The target was a bacterial protein, the probable Fe(2+)-trafficking protein.

Its sequence: MSRTVMCRKYHEELPGLDRPPYPGAKGEDIYNNVSRKAWDEWQKHQTMLINERRLNMMNAEDRKFLQQEMDKFLSGEDYAKADGYVPPSA

The starting nanobody, numbered sequentially along the chain: QLQLVESGGGLVQAGGSMRLSCAASGSVSGYLMGWHRQAPGKQRELVAAIFAGVANYDDSVKGRFTISRDNTKNTVYLQMNSLKVEDTAVYYCARMAVWLSPEDGYWGQGTQVTVSS

Computed backbone of the complex, before any changes:
């Protein structure tokens, strides 16, 4: 049974994951704030990054790059505007 | 909670082969999966990782070990050929959050591999 979350990426209530994808604080953050739709899209994007960049999972810098790209991808950058929307200051 | 159960370990002569299996209670598709090992008195080390059909290996096992997966069975494999005494260790399967730290993830209980001379 799907639950819903206020998705950080899309700024709307969407079906969430059934379980945290990873243990710990990062897994819990995703569980509470990222929709299944956004998570599935990230996993496809991650596959593309690994293949196109020829990332080596044995390499700490390549792993750090993936973490940074995940954070950007799952941000609210692609949010939909609604009547009365006020963007964050800056 | 994701559960990972390793199997296939045991005793093997040097030069021999062995295949380890890691059965997952959930999806392995779309995740970074890895095999780690820990020899007595040594730190746990990542020896092979796989994502979306792309495999990476530690230099110590490159050319001898092959990581693979079967998404329909939610199972990851490690084929170990030309085994050396130095490969003796407990082998752990993990679904890894490798972009932060290899230790962050879901882990199996481990399976012992012992290579005799």
């Amino acid at each position: 049974m799907s639950r819903t979350v206020m998705c950080r990426k899309y700024h709307e209530e969407l079906p969430g994951l059934d379980r945290p994808p990873y243990p710990g604080a990062k897994g819990e953050d995703i569980y509470n704030n990222v929709s299944r739709k956004a998570w599935d899209e990230w996993q496809k994007h991650q596959t593309m990054l690994i293949n196109e960049r020829r990332l080596n999972m044995m390499n700490a810098e390549d792993r750090k790059f993936l973490q940074q790209e995940m954070d950007k991808f799952l941000s609210g950058e692609d949010y939909a505007k609604a009547d009365g929307y006020v963007p964050p200051s800056a | 909670q994701l559960q990972l159960v390793e199997s296939g370990g045991g005793l093997v002569q040097a030069g021999g082969s062995m295949r380890l299996s890691c059965a997952a209670s959930g999806s392995v598709s779309g995740y970074l999966m890895g095999w780690h090992r820990q020899a007595p008195g040594k730190q746990r080390e990542l020896v092979a990782a796989i994502f979306a059909g792309v495999a990476n290996y530690d230099d110590s096992v490159k050319g001898r070990f092959t990581i693979s997966r079967d998404n329909t069975k939610n199972t990851v494999y490690l084929q170990m050929n030309s085994l050396k005494v130095e490969d003796t260790a407990v082998y752990y399967c993990a679904r890894m959050a490798v972009w932060l730290s290899p230790e962050d993830g879901y882990w199996g209980q481990g399976t012992q591999v012992t290579v005799s001379s």

Every structure and binding effect you will meet here was computed, not measured, and reflects how a structure prediction model judged the interface.

## Round 1: G105A

We began in the binder's CDR3 with G105A, which ranked higher and became the working design. Alanine only grazed target P23, as glycine had, while binder A52 gained a contact with target I50. Alanine may have steadied the loop by restricting its backbone, but the local contacts offered no explanation.

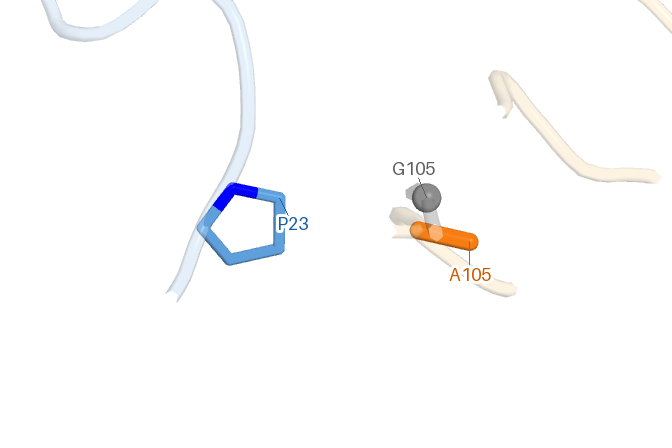
G105A is shown beside target P23, with the old side chain gray, the new one orange and the target blue. Dashes in these pictures mark polar contacts in a single prediction; the text counts only contacts that most of the models share.

## Round 2: G30N, F51M, L100S

Next came G30N, F51M and L100S, together predicted to strengthen binding, and all were carried forward. In CDR1, N30 kept the backbone hydrogen bond to target Q43 and also rested against that residue. In CDR2, methionine touched target Q46, I50 and M57, as phenylalanine had. In CDR3, serine hydrogen-bonded to target R63, where leucine had merely leaned on it. A hydroxyl is a natural partner for arginine, but we could not credit any single mutation.

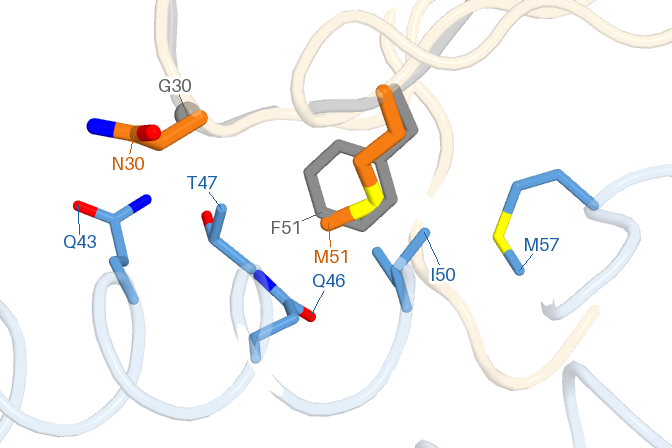
F51M and G30N are shown with target Q43, Q46, T47, I50 and M57.

## Round 3: A97M, E103I, A105R

The CDR3 combination A97M, E103I and A105R ranked far lower and was dropped. Methionine kept alanine's contact with target Y22 and reached K26, but the backbone hydrogen bond to target R63 disappeared. Binder S100 also lost its bond to R63, and binder W99 came away from Y22. Positions 103 and 105 still only brushed target P23. Perhaps added bulk shifted the loop, though the altered charge could also have mattered.

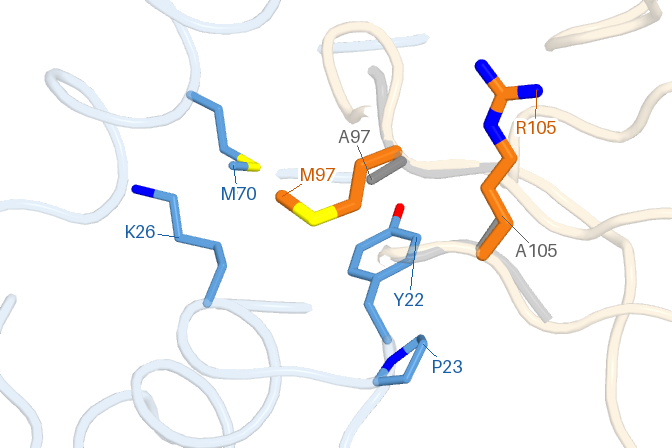
A97M and A105R appear with target Y22, P23, K26 and M70.

## Round 4: Y106M

With Y106M, also in CDR3, the nanobody was predicted to bind more weakly, so tyrosine stayed. It had lain against target Y22 and P23 and hydrogen-bonded to the backbone of P20. Methionine, with neither ring nor hydroxyl, retained only the P23 contact.

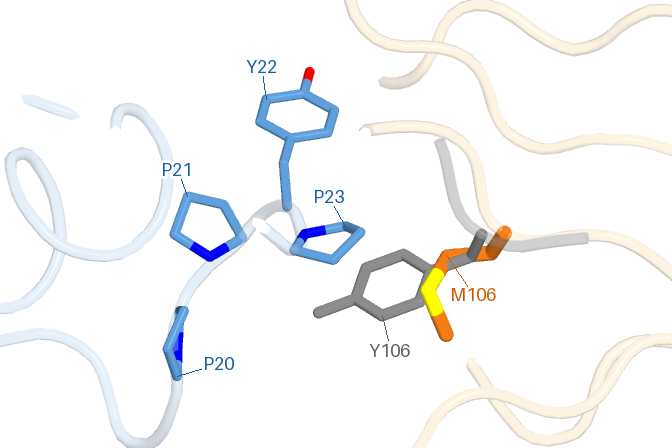
Y106M is shown alongside target P20, P21, Y22 and P23.

## Round 5: Y106N

Y106N ranked about level with the working design and was not adopted. Like methionine, asparagine touched only target P23, and here binder S100 also lost its bond to target R63. So losing tyrosine's contacts did not always carry a penalty, and the contacts could not tell us why the two replacements differed.

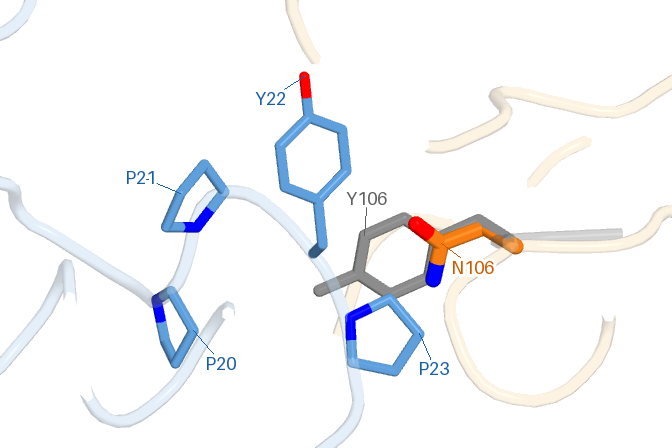
Y106N is shown alongside target P20, P21, Y22 and P23.

## Round 6: P102E

P102E was computed to be roughly neutral, and the working design stood. Neither residue at this CDR3 position made lasting contact with the target. The bond from binder S100 to target R63 vanished again, suggesting that it contributed little by itself.

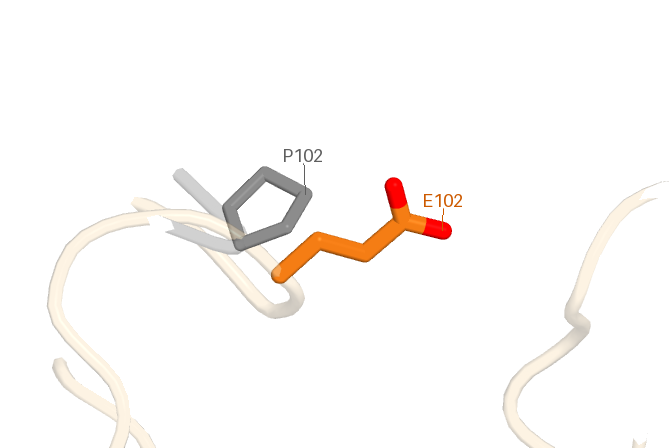
P102E is shown with no target residue near enough to draw.

## Round 7: Y31E, M96L, V98L

Y31E, M96L and V98L were predicted to weaken binding greatly, and none was kept. In CDR1, Y31 had nestled against target P21, Y22 and W39 and hydrogen-bonded to W39. Glutamate held none of these, and binder N30 lost its backbone bond to target Q43. In CDR3, position 96 stayed peripheral, while L98 still met target L66 and Q67 but lacked valine's backbone bond to R63. A charge probably suited that ring-rich patch around Y31 poorly, although this round did not isolate it.

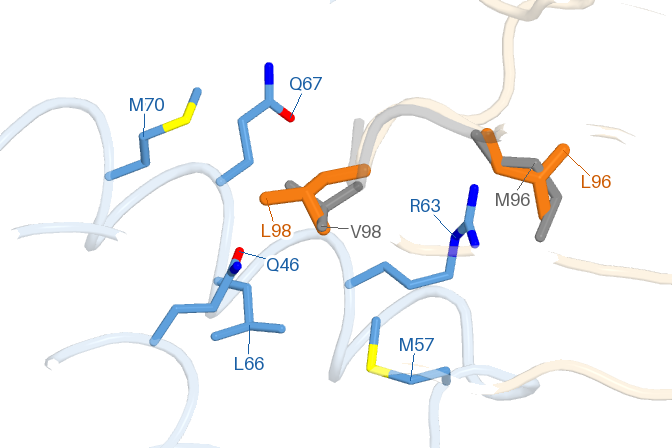
V98L and M96L appear with target Q46, M57, R63, L66, Q67 and M70.

## Round 8: Y31A, L32M, Y57K

The variant carrying Y31A, L32M and Y57K ranked far lower and was set aside. Alanine made none of tyrosine's contacts, and the backbone bond from binder N30 to target Q43 broke again. Binder M32 kept leucine's contact with target M57 and added R63, while position 57 in CDR2 still only skimmed target M58. That made position 31 the likeliest culprit.

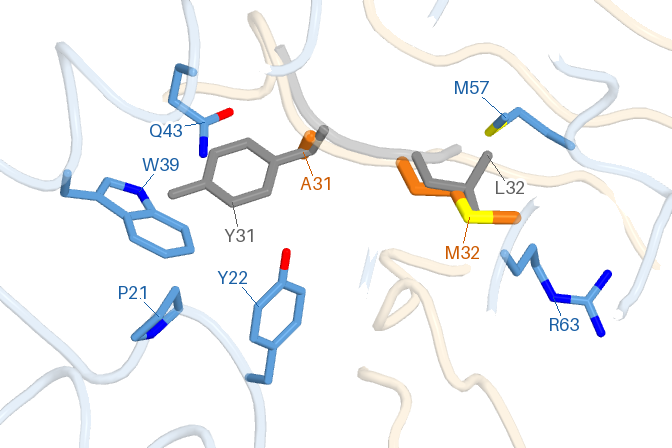
Y31A and L32M appear with target P21, Y22, W39, Q43, M57 and R63.

## Round 9: Y31G

Y31G alone was computed to be strongly unfavorable and was discarded. Glycine had no side chain to offer target P21, Y22 or W39, and binder N30 lost its hold on target Q43. We could infer that tyrosine both covered its own patch and helped position its neighbor.

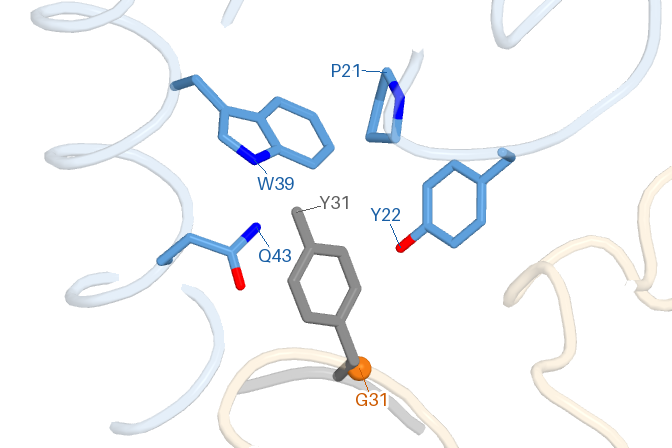
Y31G is shown with target P21, Y22, W39 and Q43.

## Round 10: N30D

N30D left predicted binding about unchanged, and asparagine remained. Aspartate has nearly the same shape, and it preserved both the backbone hydrogen bond and the close contact with target Q43. A bond made through the backbone can be indifferent to side-chain charge, which may explain the tolerance.

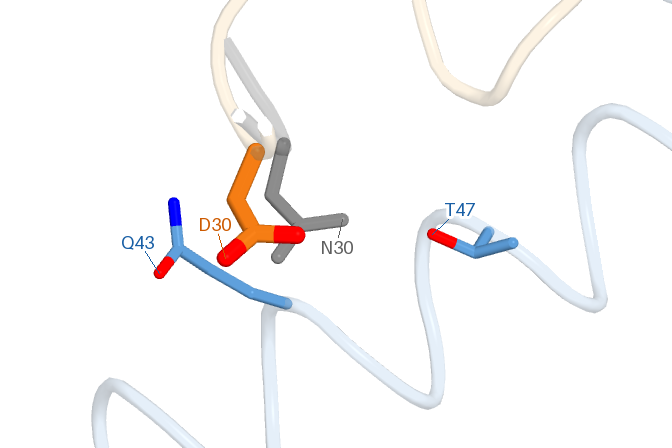
N30D is shown beside target Q43 and T47.

## Round 11: N56M

In the binder's CDR2, N56M ranked lower and was not retained. Asparagine had touched the target's own N56 and M58 and hydrogen-bonded to the backbone of target M57. Methionine lay against all of these but made no such bond. Apparently, nonpolar contact was a poor exchange for a well-placed amide.

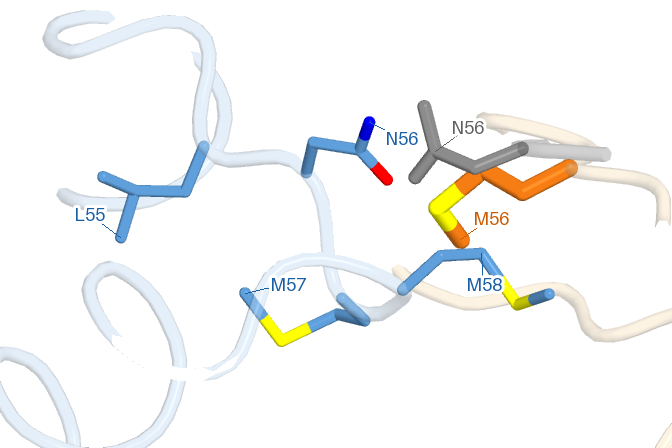
Binder mutation N56M is shown with target L55, N56, M57 and M58.

## Round 12: Y31A

With Y31A by itself, the nanobody was predicted to bind far more weakly, so the working design held. The contacts with target P21, Y22 and W39 went, along with hydrogen bonds from binder N30 to target Q43 and binder Y106 to target P20. This mutation therefore needed neither of its round 8 companions to cause a large drop.

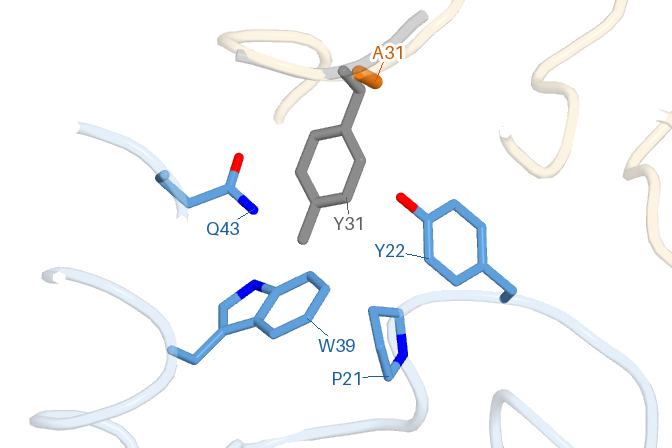
Y31A is shown with target P21, Y22, W39 and Q43.

## Round 13: M51S

M51S was predicted to weaken binding and was passed over. Methionine had fitted against target Q46, I50 and M57, which serine scarcely reached. A short, polar side chain probably left this largely hydrophobic surface poorly covered.

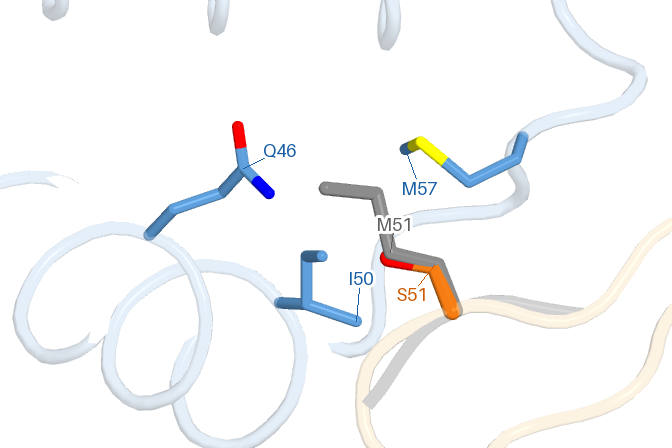
M51S appears with target Q46, I50 and M57.

## Round 14: Y31F, M96F, W99Q

Together, Y31F, M96F and W99Q ranked far lower and went no further. Binder F31 still met target Y22 and W39 but lost P21 and, lacking a hydroxyl, the bond to W39. Position 96 remained marginal. In CDR3, W99 had spanned target Y22, K26, Q67 and M70, whereas glutamine reached only Q67. The missing hydroxyl, the missing tryptophan ring or both could have been responsible.

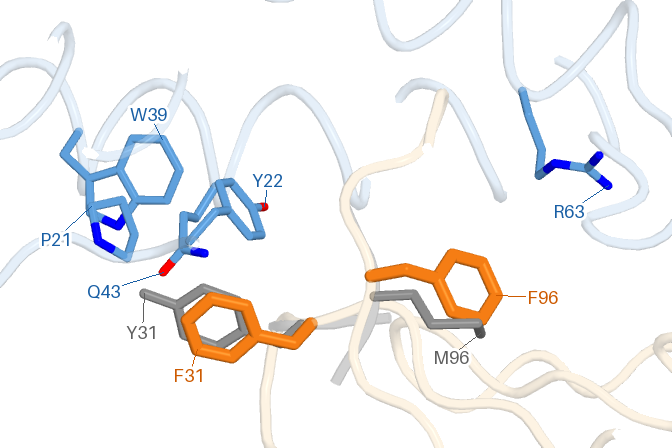
Y31F and M96F appear with target P21, Y22, W39, Q43 and R63.

## Round 15: M51I

The M51I variant was predicted to bind more tightly and became the working design. Isoleucine touched the same target residues, Q46, I50 and M57. Elsewhere, binder N30 gained a backbone hydrogen bond to target Q46, and binder N56 lost contact with target M58. A branched side chain, less flexible than methionine, may have covered the patch at a smaller cost in freedom of motion.

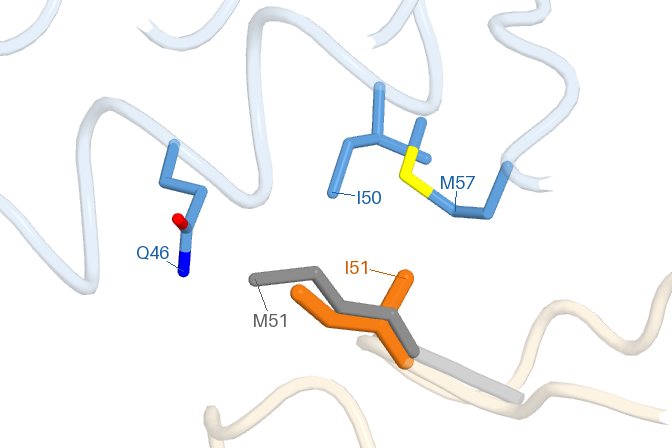
M51I appears with target Q46, I50 and M57.

## Round 16: N30G, I51Y, P102E

The set N30G, I51Y and P102E was computed to be unfavorable and was not carried forward. Glycine kept its backbone bond to target Q43 but lost the packing there and the bond to Q46. Tyrosine hydrogen-bonded to target Q46, T47 and the Q43 backbone, and still touched I50, but gave up M57. Binder E102 stayed clear of the target. Notice that new hydrogen bonds did not guarantee a better rank, although we could not separate the mutations' effects.

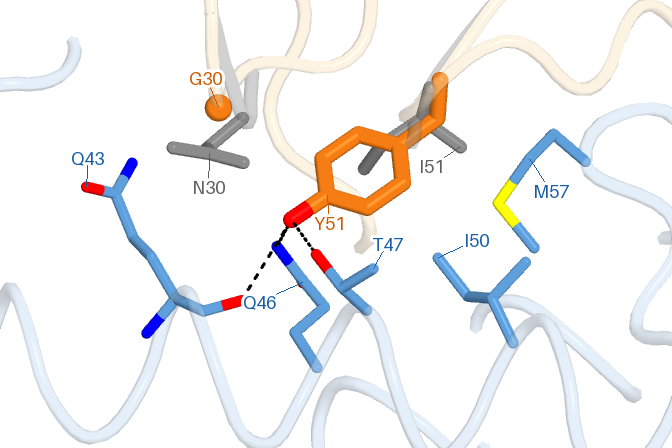
I51Y and N30G are shown with target Q43, Q46, T47, I50 and M57.

## Round 17: L32D

In CDR1, L32D ranked far lower, and leucine stayed. It had rested against target M57, but the aspartate variant could not be placed reliably on the target, leaving no new contacts to interpret. Burying a charge beside methionine would plausibly have been costly.

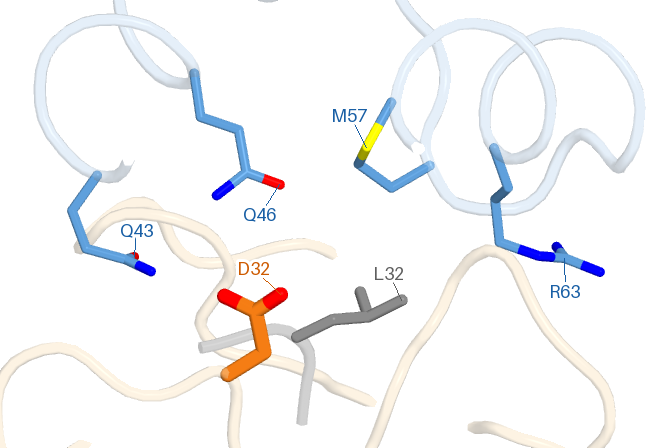
L32D is shown with target Q43, Q46, M57 and R63.

## The resulting design

The best design overall came from round 15 and differed from the start by G30N, F51I, L100S and G105A. It ranked far higher than the starting nanobody, and its interface was predicted with confidence.

Its sequence: QLQLVESGGGLVQAGGSMRLSCAASGSVSNYLMGWHRQAPGKQRELVAAIIAGVANYDDSVKGRFTISRDNTKNTVYLQMNSLKVEDTAVYYCARMAVWSSPEDAYWGQGTQVTVSS

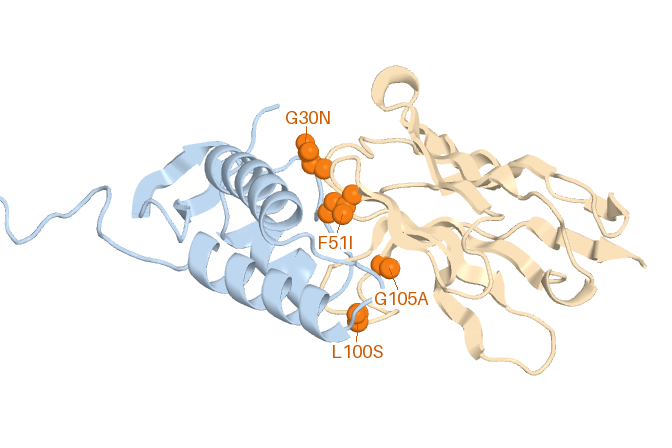
The final complex is shown with the target pale blue, the binder pale orange and the side chains that differ from the start as orange spheres.

So what did this target want from a binder? Most clearly, the predictions favored tyrosine at binder position 31, with its ring against target Y22 and W39 and a hydrogen bond to W39. They favored hydrophobic side chains around target I50 and M57: leucine at 32 and, at 51, isoleucine over methionine over serine. At binder position 56 they preferred asparagine, which bonded to the target backbone.

In CDR3, the favored design had a small A97 and V98 bonding through their backbones to target R63, with a broad W99 reaching from target Y22 to M70, though these were tested only in combinations. Alanine was preferred to glycine at 105, and tyrosine or asparagine to methionine at 106. An acidic residue was tolerated at 30 or 102.

What the predictions argued against was shrinking binder residue 31, putting a negative charge at 32, leaving 51 small and polar, or trading the hydrogen bond at 56 for nonpolar bulk.